Q: Which surface of the Bacteroidales addiction module toxin RelE does this 83-residue minibinder cover?

Target: MPTFVLENIEGVNGKQQFDKLIVDGDCPFDRFEEEIETCYKSELVGIYAVMNEVASLKSVPFAKFHFYDNAKGGYREFEFKSKHLRVYGIEQPGGKIVITGGTKANQKKDESYFRRLKDEYIRSKEQQEK

Starting binder: NIEELREYTKRQLAKLGKDYDQLEREYVRDTRAHLRSLGIDLTHEQLRAMAVLALAQALKTFLAAMRRIRERRYERNGGTPPR

A model of the two together, with the target as the first chain:
């Protein structure tokens, strides 16, 4: 069972707390940000703009941010989108957790990885609460 | 001062290869359309003010992220981040 820690995302401020997931001392979202091709890296500015609006509880267009319809339980899955980038996370009481990111071109593989990390995190949290 | 913030944001986005005026136009267009679907109609000036505030905050968040990535690289290499 990996060790999970939440770290606040610096610069995302609002009524809703935004954290990123740390897995065994490594942050998949930080790694995603570092590994983005240089020509797409500035698209993160647009993604952060939407993230800040969501953190302020503003309504945003579905094309930029939405929840997945198939999520079950108290952990709704969400996605931020730009032309080439996707950022995945879950909502829980108290705020949102960004888990990882990827590209439009690799969406199926990136979503599978995201869901594996999410499931492991939820199991870990449920064990700690018992 | 919102005009000072707009000029600063424009200059910083230009360093990233981004055109502030284009981003502002896109934000205003998309936000107006979205709010109208909810029955809300804001003035152009209100939407432009929202755009610069959103873009300036997003830029700050992005720059903080890039600084952290640079710092982590130096830590992995056993160095100290440059000033």
């Amino acid at each position: 069972m990996p060790t999970f820690v939440l770290e606040n995302i610096e610069g995302v401020n609002g009524k809703q707390q935004f954290d990123k997931l740390i897995v065994d001392g490594d942050c998949p979202f930080d790694r995603f940000e570092e590994e983005i091709e240089t020509c797409y890296k500035s698209e993160l500015v647009g993604i952060y703009a939407v993230m800040n609006e969501v953190a302020s509880l503003k309504s945003v267009p579905f094309a930029k941010f939405h929840f997945y319809d198939n999520a079950k339980g108290g952990y709704r899955e969400f996605e931020f989108k730009s032309k080439h980038l996707r950022v995945y996370g879950i909502e829980q009481p108290g705020g949102k957790i960004v888990i990882t990111g990827g590209t439009k071109a690799n969406q199926k593989k990136d979503e599978s990885y995201f869901r594996r990390l999410k499931d492991e995190y939820i199991r870990s949290k449920e064990q700690q609460e018992k | 001062n919102i005009e000072e913030l707009r000029e600063y944001t424009k200059r910083q986005l230009a360093k990233l290869g981004k055109d502030y005026d284009q981003l502002e136009r896109e934000y205003v267009r998309d936000t107006r359309a979205h709010l109208r679907s909810l029955g809300i109609d804001l003035t152009h000036e209100q939407l432009r003010a929202m755009a610069v505030l959103a873009l300036a905050q997003a830029l700050k968040t992005f720059l903080a992220a890039m600084r952290r990535i640079r710092e982590r690289r130096y830590e992995r290499n056993g160095g100290t981040p440059p000033r």

A: A mostly helical face, with the target's V45, Y48 and A49 in the middle and charged residues such as E10, E34 and K64 around them. The binder's helix 3 lies along it, while helix 2 reaches the target loop from S59 to P61. All structures and binding effects here are computed, not measured.

Q: Each variant builds on the running best, initially the starting binder. Does M66D, in helix 3, improve complementarity with the target?

A: No, predicted binding worsens. M66 rests against the target's K41, whereas aspartate makes no lasting contact. Despite its opposite charge, it may be too short to replace that packing. M66 stays.

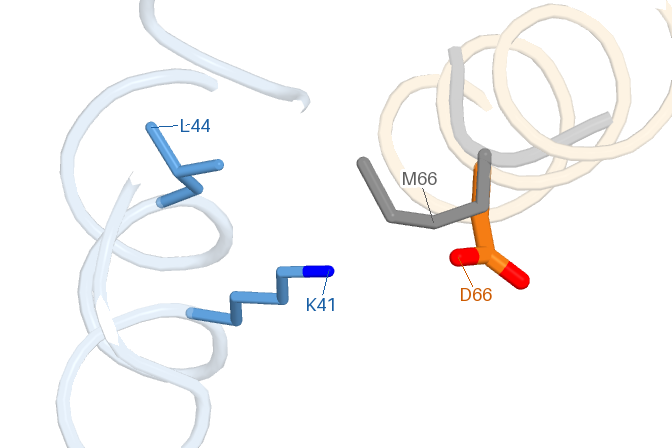
M66D beside the target's K41 and L44, with the old side chain gray, the new one orange and target residues blue. Dashes in these pictures mark polar contacts in a single prediction; some don't hold up in repeat predictions, and the text doesn't count them.

Q: True or false: R73P, further along helix 3, would cost the binder some binding.

A: True, the prediction is weaker binding. R73 forms a salt bridge with the target's E34, and the proline variant cannot be placed reliably. Proline removes the charge and probably disturbs the helix, so R73 stays.

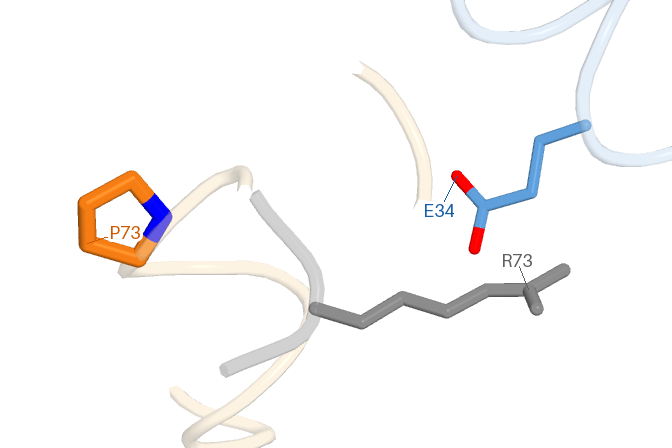
R73P laid onto the earlier design's pose, near the target's E34.

Q: Would T61Y, also in helix 3, make the binder better?

A: Probably not; it looks far worse. T61 touches the target's Y48 and hydrogen-bonds to its N52 and G11 backbone. Tyrosine yields no dependable pose, plausibly because its ring cannot fit where the small threonine does. T61 is kept.

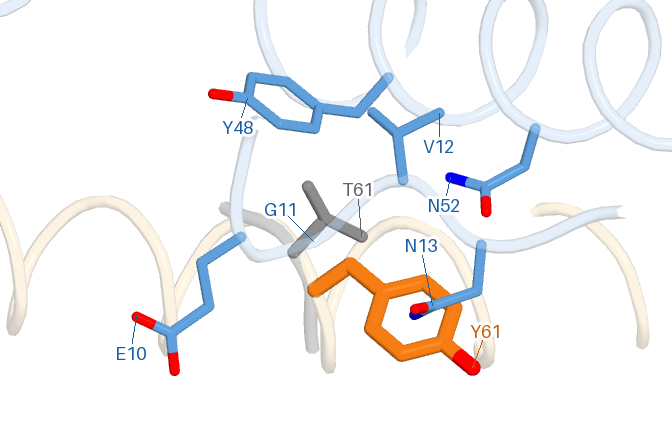
T61Y among the target's G11, Y48 and N52.

Q: Does Q57Y, a helical turn earlier, improve the fit?

A: No, modelled binding worsens. Q57 hydrogen-bonds to the target's G11 backbone and leans on N52, while tyrosine only grazes N52. The binder's T61, M66 and R72 also lose contacts with the target's N52, K41 and D30, respectively, suggesting that the ring displaces the helix. The change is dropped.

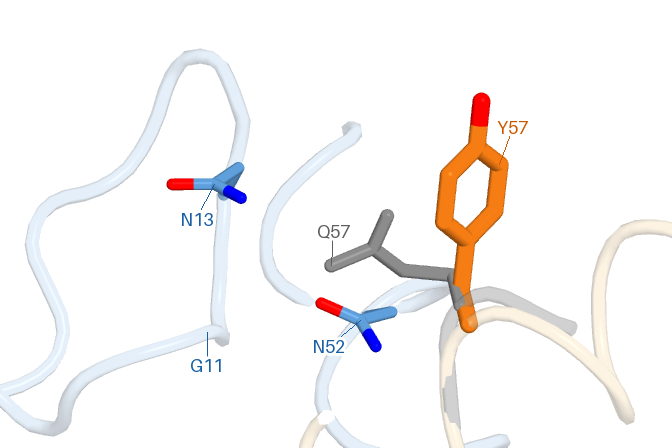
Q57Y with the target's G11, N13 and N52.

Q: True or false: L16I, in helix 1, would weaken binding.

A: False; it is predicted to gain binding. Both side chains merely brush the target's S42 and V45, but the binder's F62 now also meets S42. Neighbouring residues may settle differently, though the contacts do not clearly explain the gain. L16I joins the running best.

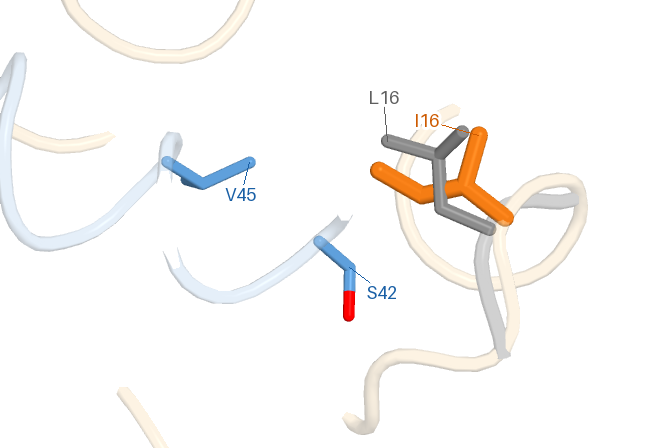
L16I near the target's S42 and V45.

Q: Would F62N, in helix 3, make a better binder?

A: Probably not; the prediction is far worse. F62 nestles among the target's K41, S42, L44, V45 and Y48, and with asparagine the binder's placement becomes uncertain. A small amide presumably cannot cover this largely nonpolar patch. F62 stays.

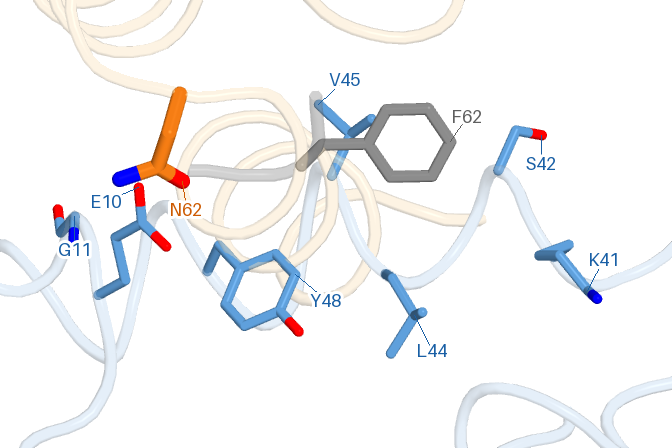
F62N laid onto the earlier design's pose, with the target's K41, L44, V45 and Y48.

Q: Does D30E, in the binder's helix 2, improve complementarity?

A: No, computed binding is about the same. Glutamate keeps the salt bridge to the target's K64, although it loses aspartate's packing there. Charge seems to matter more than length. The running best keeps D30.

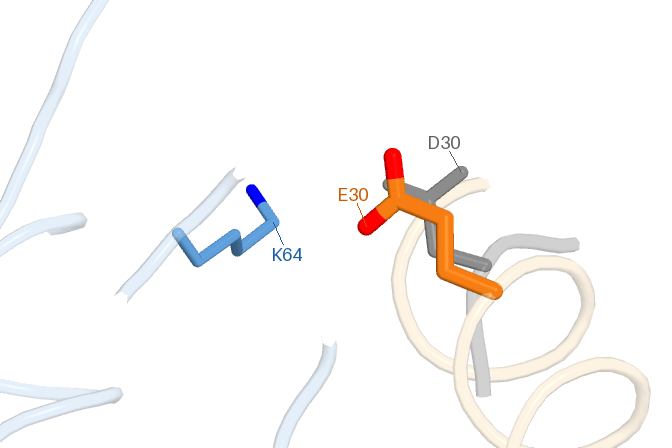
D30E beside the target's K64.

Q: True or false: I69V, in helix 3, would sacrifice some binding.

A: False; binding is expected to hold. Valine sits against the target's E33 and E34 as isoleucine does, so the extra carbon appears dispensable. With no clear gain, I69 stays.

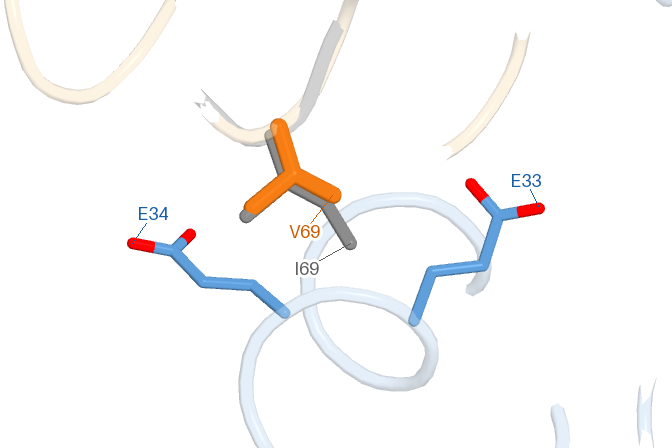
I69V with the target's E33 and E34.

Q: Would R73K make the binder better?

A: Probably not; it looks unchanged. In the running best, R73 pairs with the target's E34 but lies near its positively charged K41. Lysine simply packs against E34, so losing an attraction and a repulsion may roughly cancel. R73 remains.

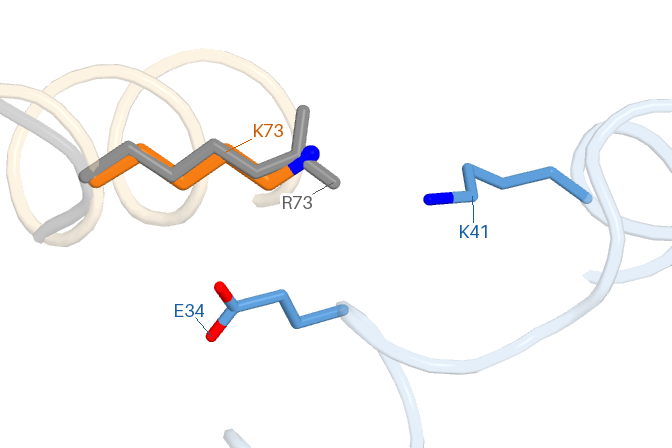
R73K near the target's E34 and K41.

Q: Does Q57H improve the interface?

A: No, predicted binding is essentially unchanged. Histidine reproduces glutamine's hydrogen bond to the target's G11 backbone and its contact with N52, which may make them interchangeable. The binder's F62 loses contact with the target's Y48 at no evident cost. The change is not carried forward.

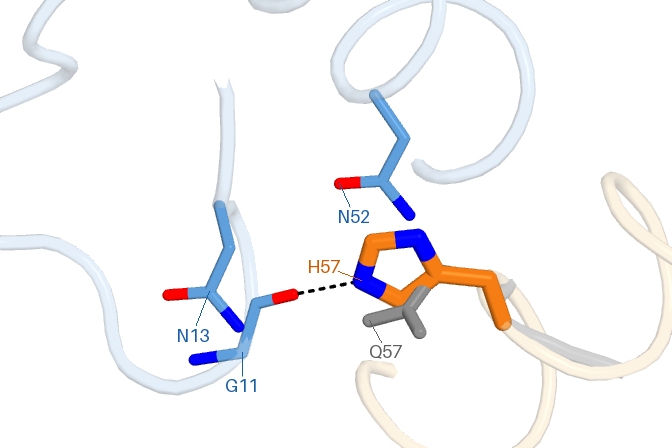
Q57H with the target's G11, N13 and N52.

Q: True or false: A58L, in helix 3, would cost some binding.

A: True, and the predicted loss is large. The methyl group of A58 tucks against the target's V45, Y48 and A49. Leucine gives no trustworthy pose; although nonpolar, it probably needs more room than exists. A58 stays.

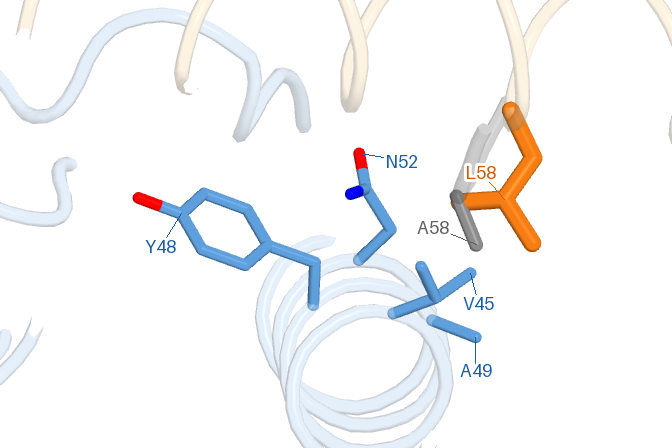
A58L among the target's V45, Y48, A49 and N52.

Q: Would A58S make the binder better?

A: Probably not; it looks far worse, with no reliable placement on the target. Serine is close to alanine in size, so bulk is an unlikely explanation. Burying a hydroxyl against nonpolar groups may be costly, and serine also favors helices less. The change is dropped.

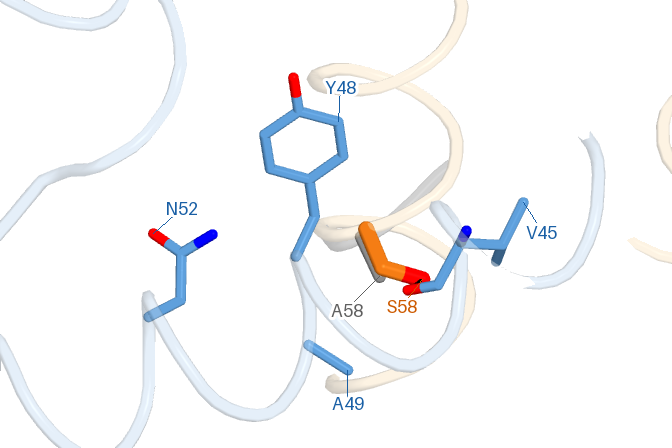
A58S among the target's V45, Y48, A49 and N52.

Q: Does A58F improve complementarity?

A: No, modelled binding worsens sharply, and the pose is uncertain. An aromatic ring could in principle stack on the target's Y48, but in alanine's place it more likely holds the helices apart. Alanine is kept.

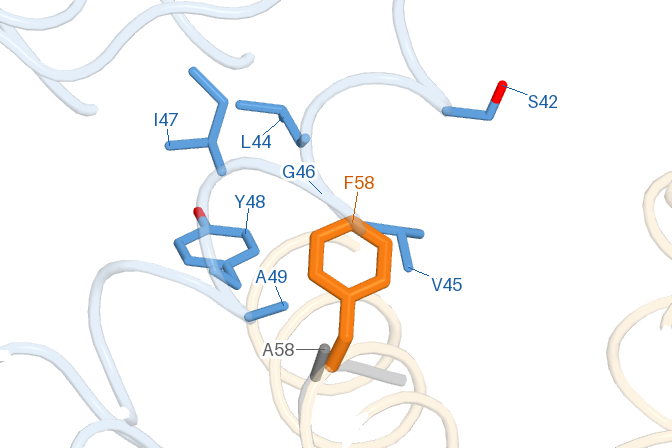
A58F laid onto the earlier design's pose, with the target's V45, Y48 and A49.

Q: True or false: A58Q would weaken the binder's hold.

A: True, predicted binding falls steeply, and no convincing pose emerges. Glutamine brings both bulk and polarity to a spot that seems to accept neither. A58 remains in the running best.

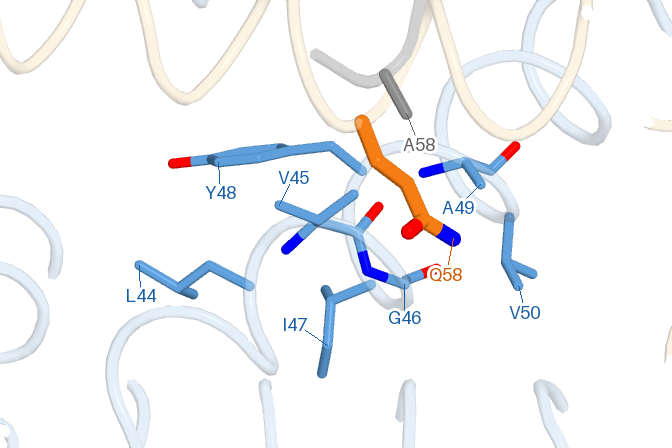
A58Q laid onto the earlier design's pose, with the target's V45, Y48 and A49.

Q: Would H34R, in helix 2, make the binder better?

A: Probably not; it looks worse. H34 hydrogen-bonds to the target's S59 and lies along S59, V60 and P61. Arginine still touches S59 and gains a salt bridge to the target's E53, but presses against its like-charged K58.

Elsewhere, the binder's I16 gains packing with the target's S42, while its D30 loses packing with K64, and its Q57 and T61 lose their links to N52. The new salt bridge apparently cannot make up for the disturbed fit, so H34 stays.

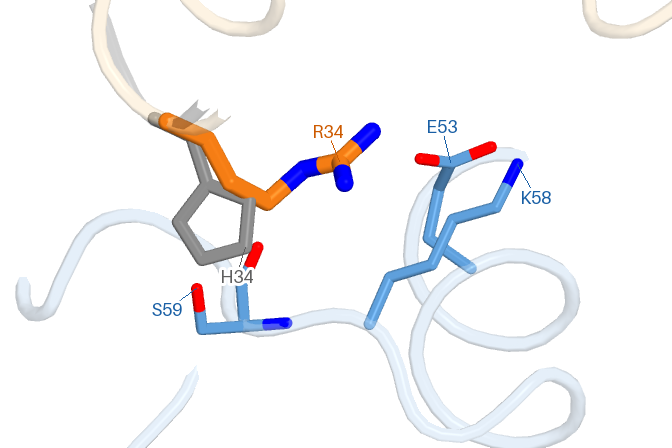
H34R with the old binder laid onto the new pose, beside the target's E53, K58 and S59.

Q: Does F62D improve the fit to the target?

A: No, computed binding is far worse. Aspartate might seem a partner for the target's K41, but the variant has no reliable pose. As with asparagine, losing the ring's cover over the target's L44, V45 and Y48 is the likely cause. F62 is retained.

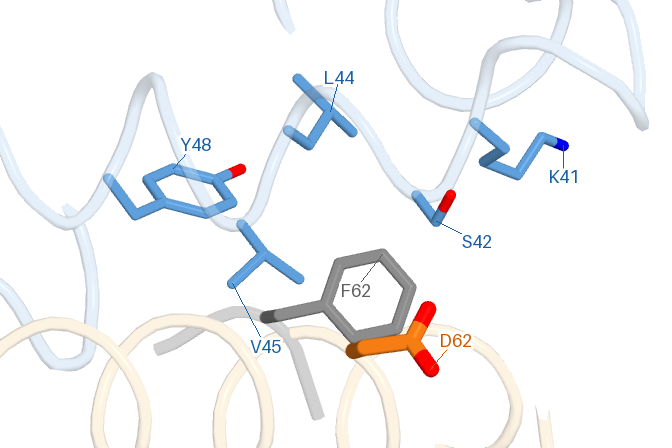
F62D laid onto the earlier design's pose, with the target's K41, L44, V45 and Y48.

Q: True or false: Q57A would cost the binder some binding.

A: False; predicted binding improves. Alanine still touches the target's N52 but gives up the hydrogen bond to G11, and the binder's F62 loses contact with the target's S42. Those losses do not explain a gain. Since histidine is neutral in effect and tyrosine worse, a small, helix-favoring residue may simply sit more easily here. Q57A joins L16I in the running best.

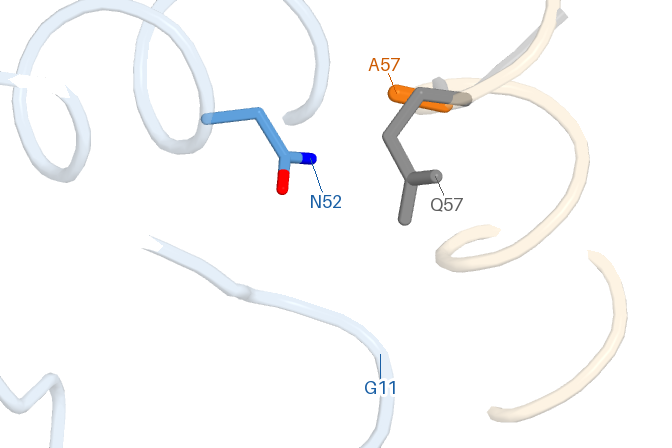
Q57A beside the target's G11 and N52.

Q: Would K18V, in the loop after helix 1, make the binder better?

A: Probably, yes, and by a large predicted margin. K18 touches the target's S42, whereas valine meets both K41 and S42. The binder's L23 also gains contact with the target's V45, and its M66 with E37. Replacing a flexible, positive side chain near the target's K41 with a compact nonpolar one may let this edge close up. K18V is carried forward.

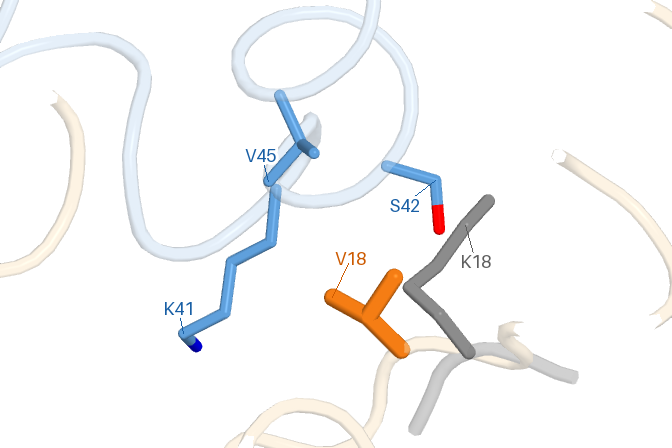
K18V near the target's K41, S42 and V45.

Q: Which design is best overall?

A: L16I+Q57A+K18V, which is predicted to be far better than the start and has a confidently modelled interface.

Final binder: NIEELREYTKRQLAKIGVDYDQLEREYVRDTRAHLRSLGIDLTHEQLRAMAVLALAAALKTFLAAMRRIRERRYERNGGTPPR

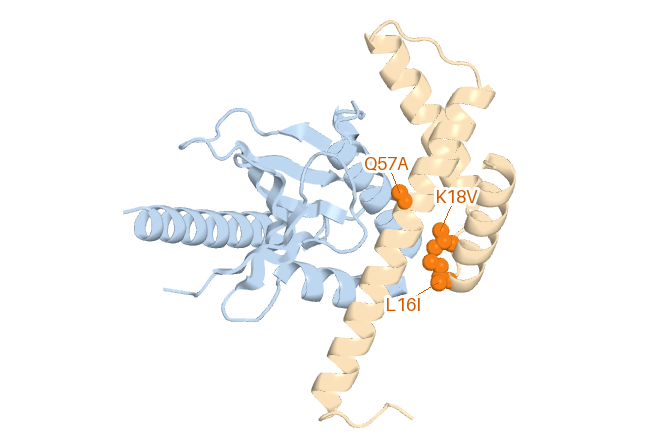
The whole final complex, with the target pale blue, the binder pale orange and the side chains of L16I+Q57A+K18V as orange spheres.

Q: What does this target want from a binder?

A: The predictions favor a closely fitted core on helix 3: alanine at 58 against the target's V45, Y48 and A49, phenylalanine at 62 over the adjoining nonpolar patch, and threonine at 61 bonding to the target's G11 backbone and N52. Around that core, they prefer alanine at binder position 57, isoleucine at 16, valine at 18, methionine at 66 and histidine at 34.

At the rim, the binder's arginines pair with the target's E10, D30, E34 and E37. Conservative changes there appear tolerated: either acid at binder position 30, isoleucine or valine at 69, and arginine or lysine at 73.

The predictions argue against bulk or polarity at 58, small polar or acidic residues at 62, tyrosine at 57 or 61, aspartate at 66, arginine at 34 and proline at 73.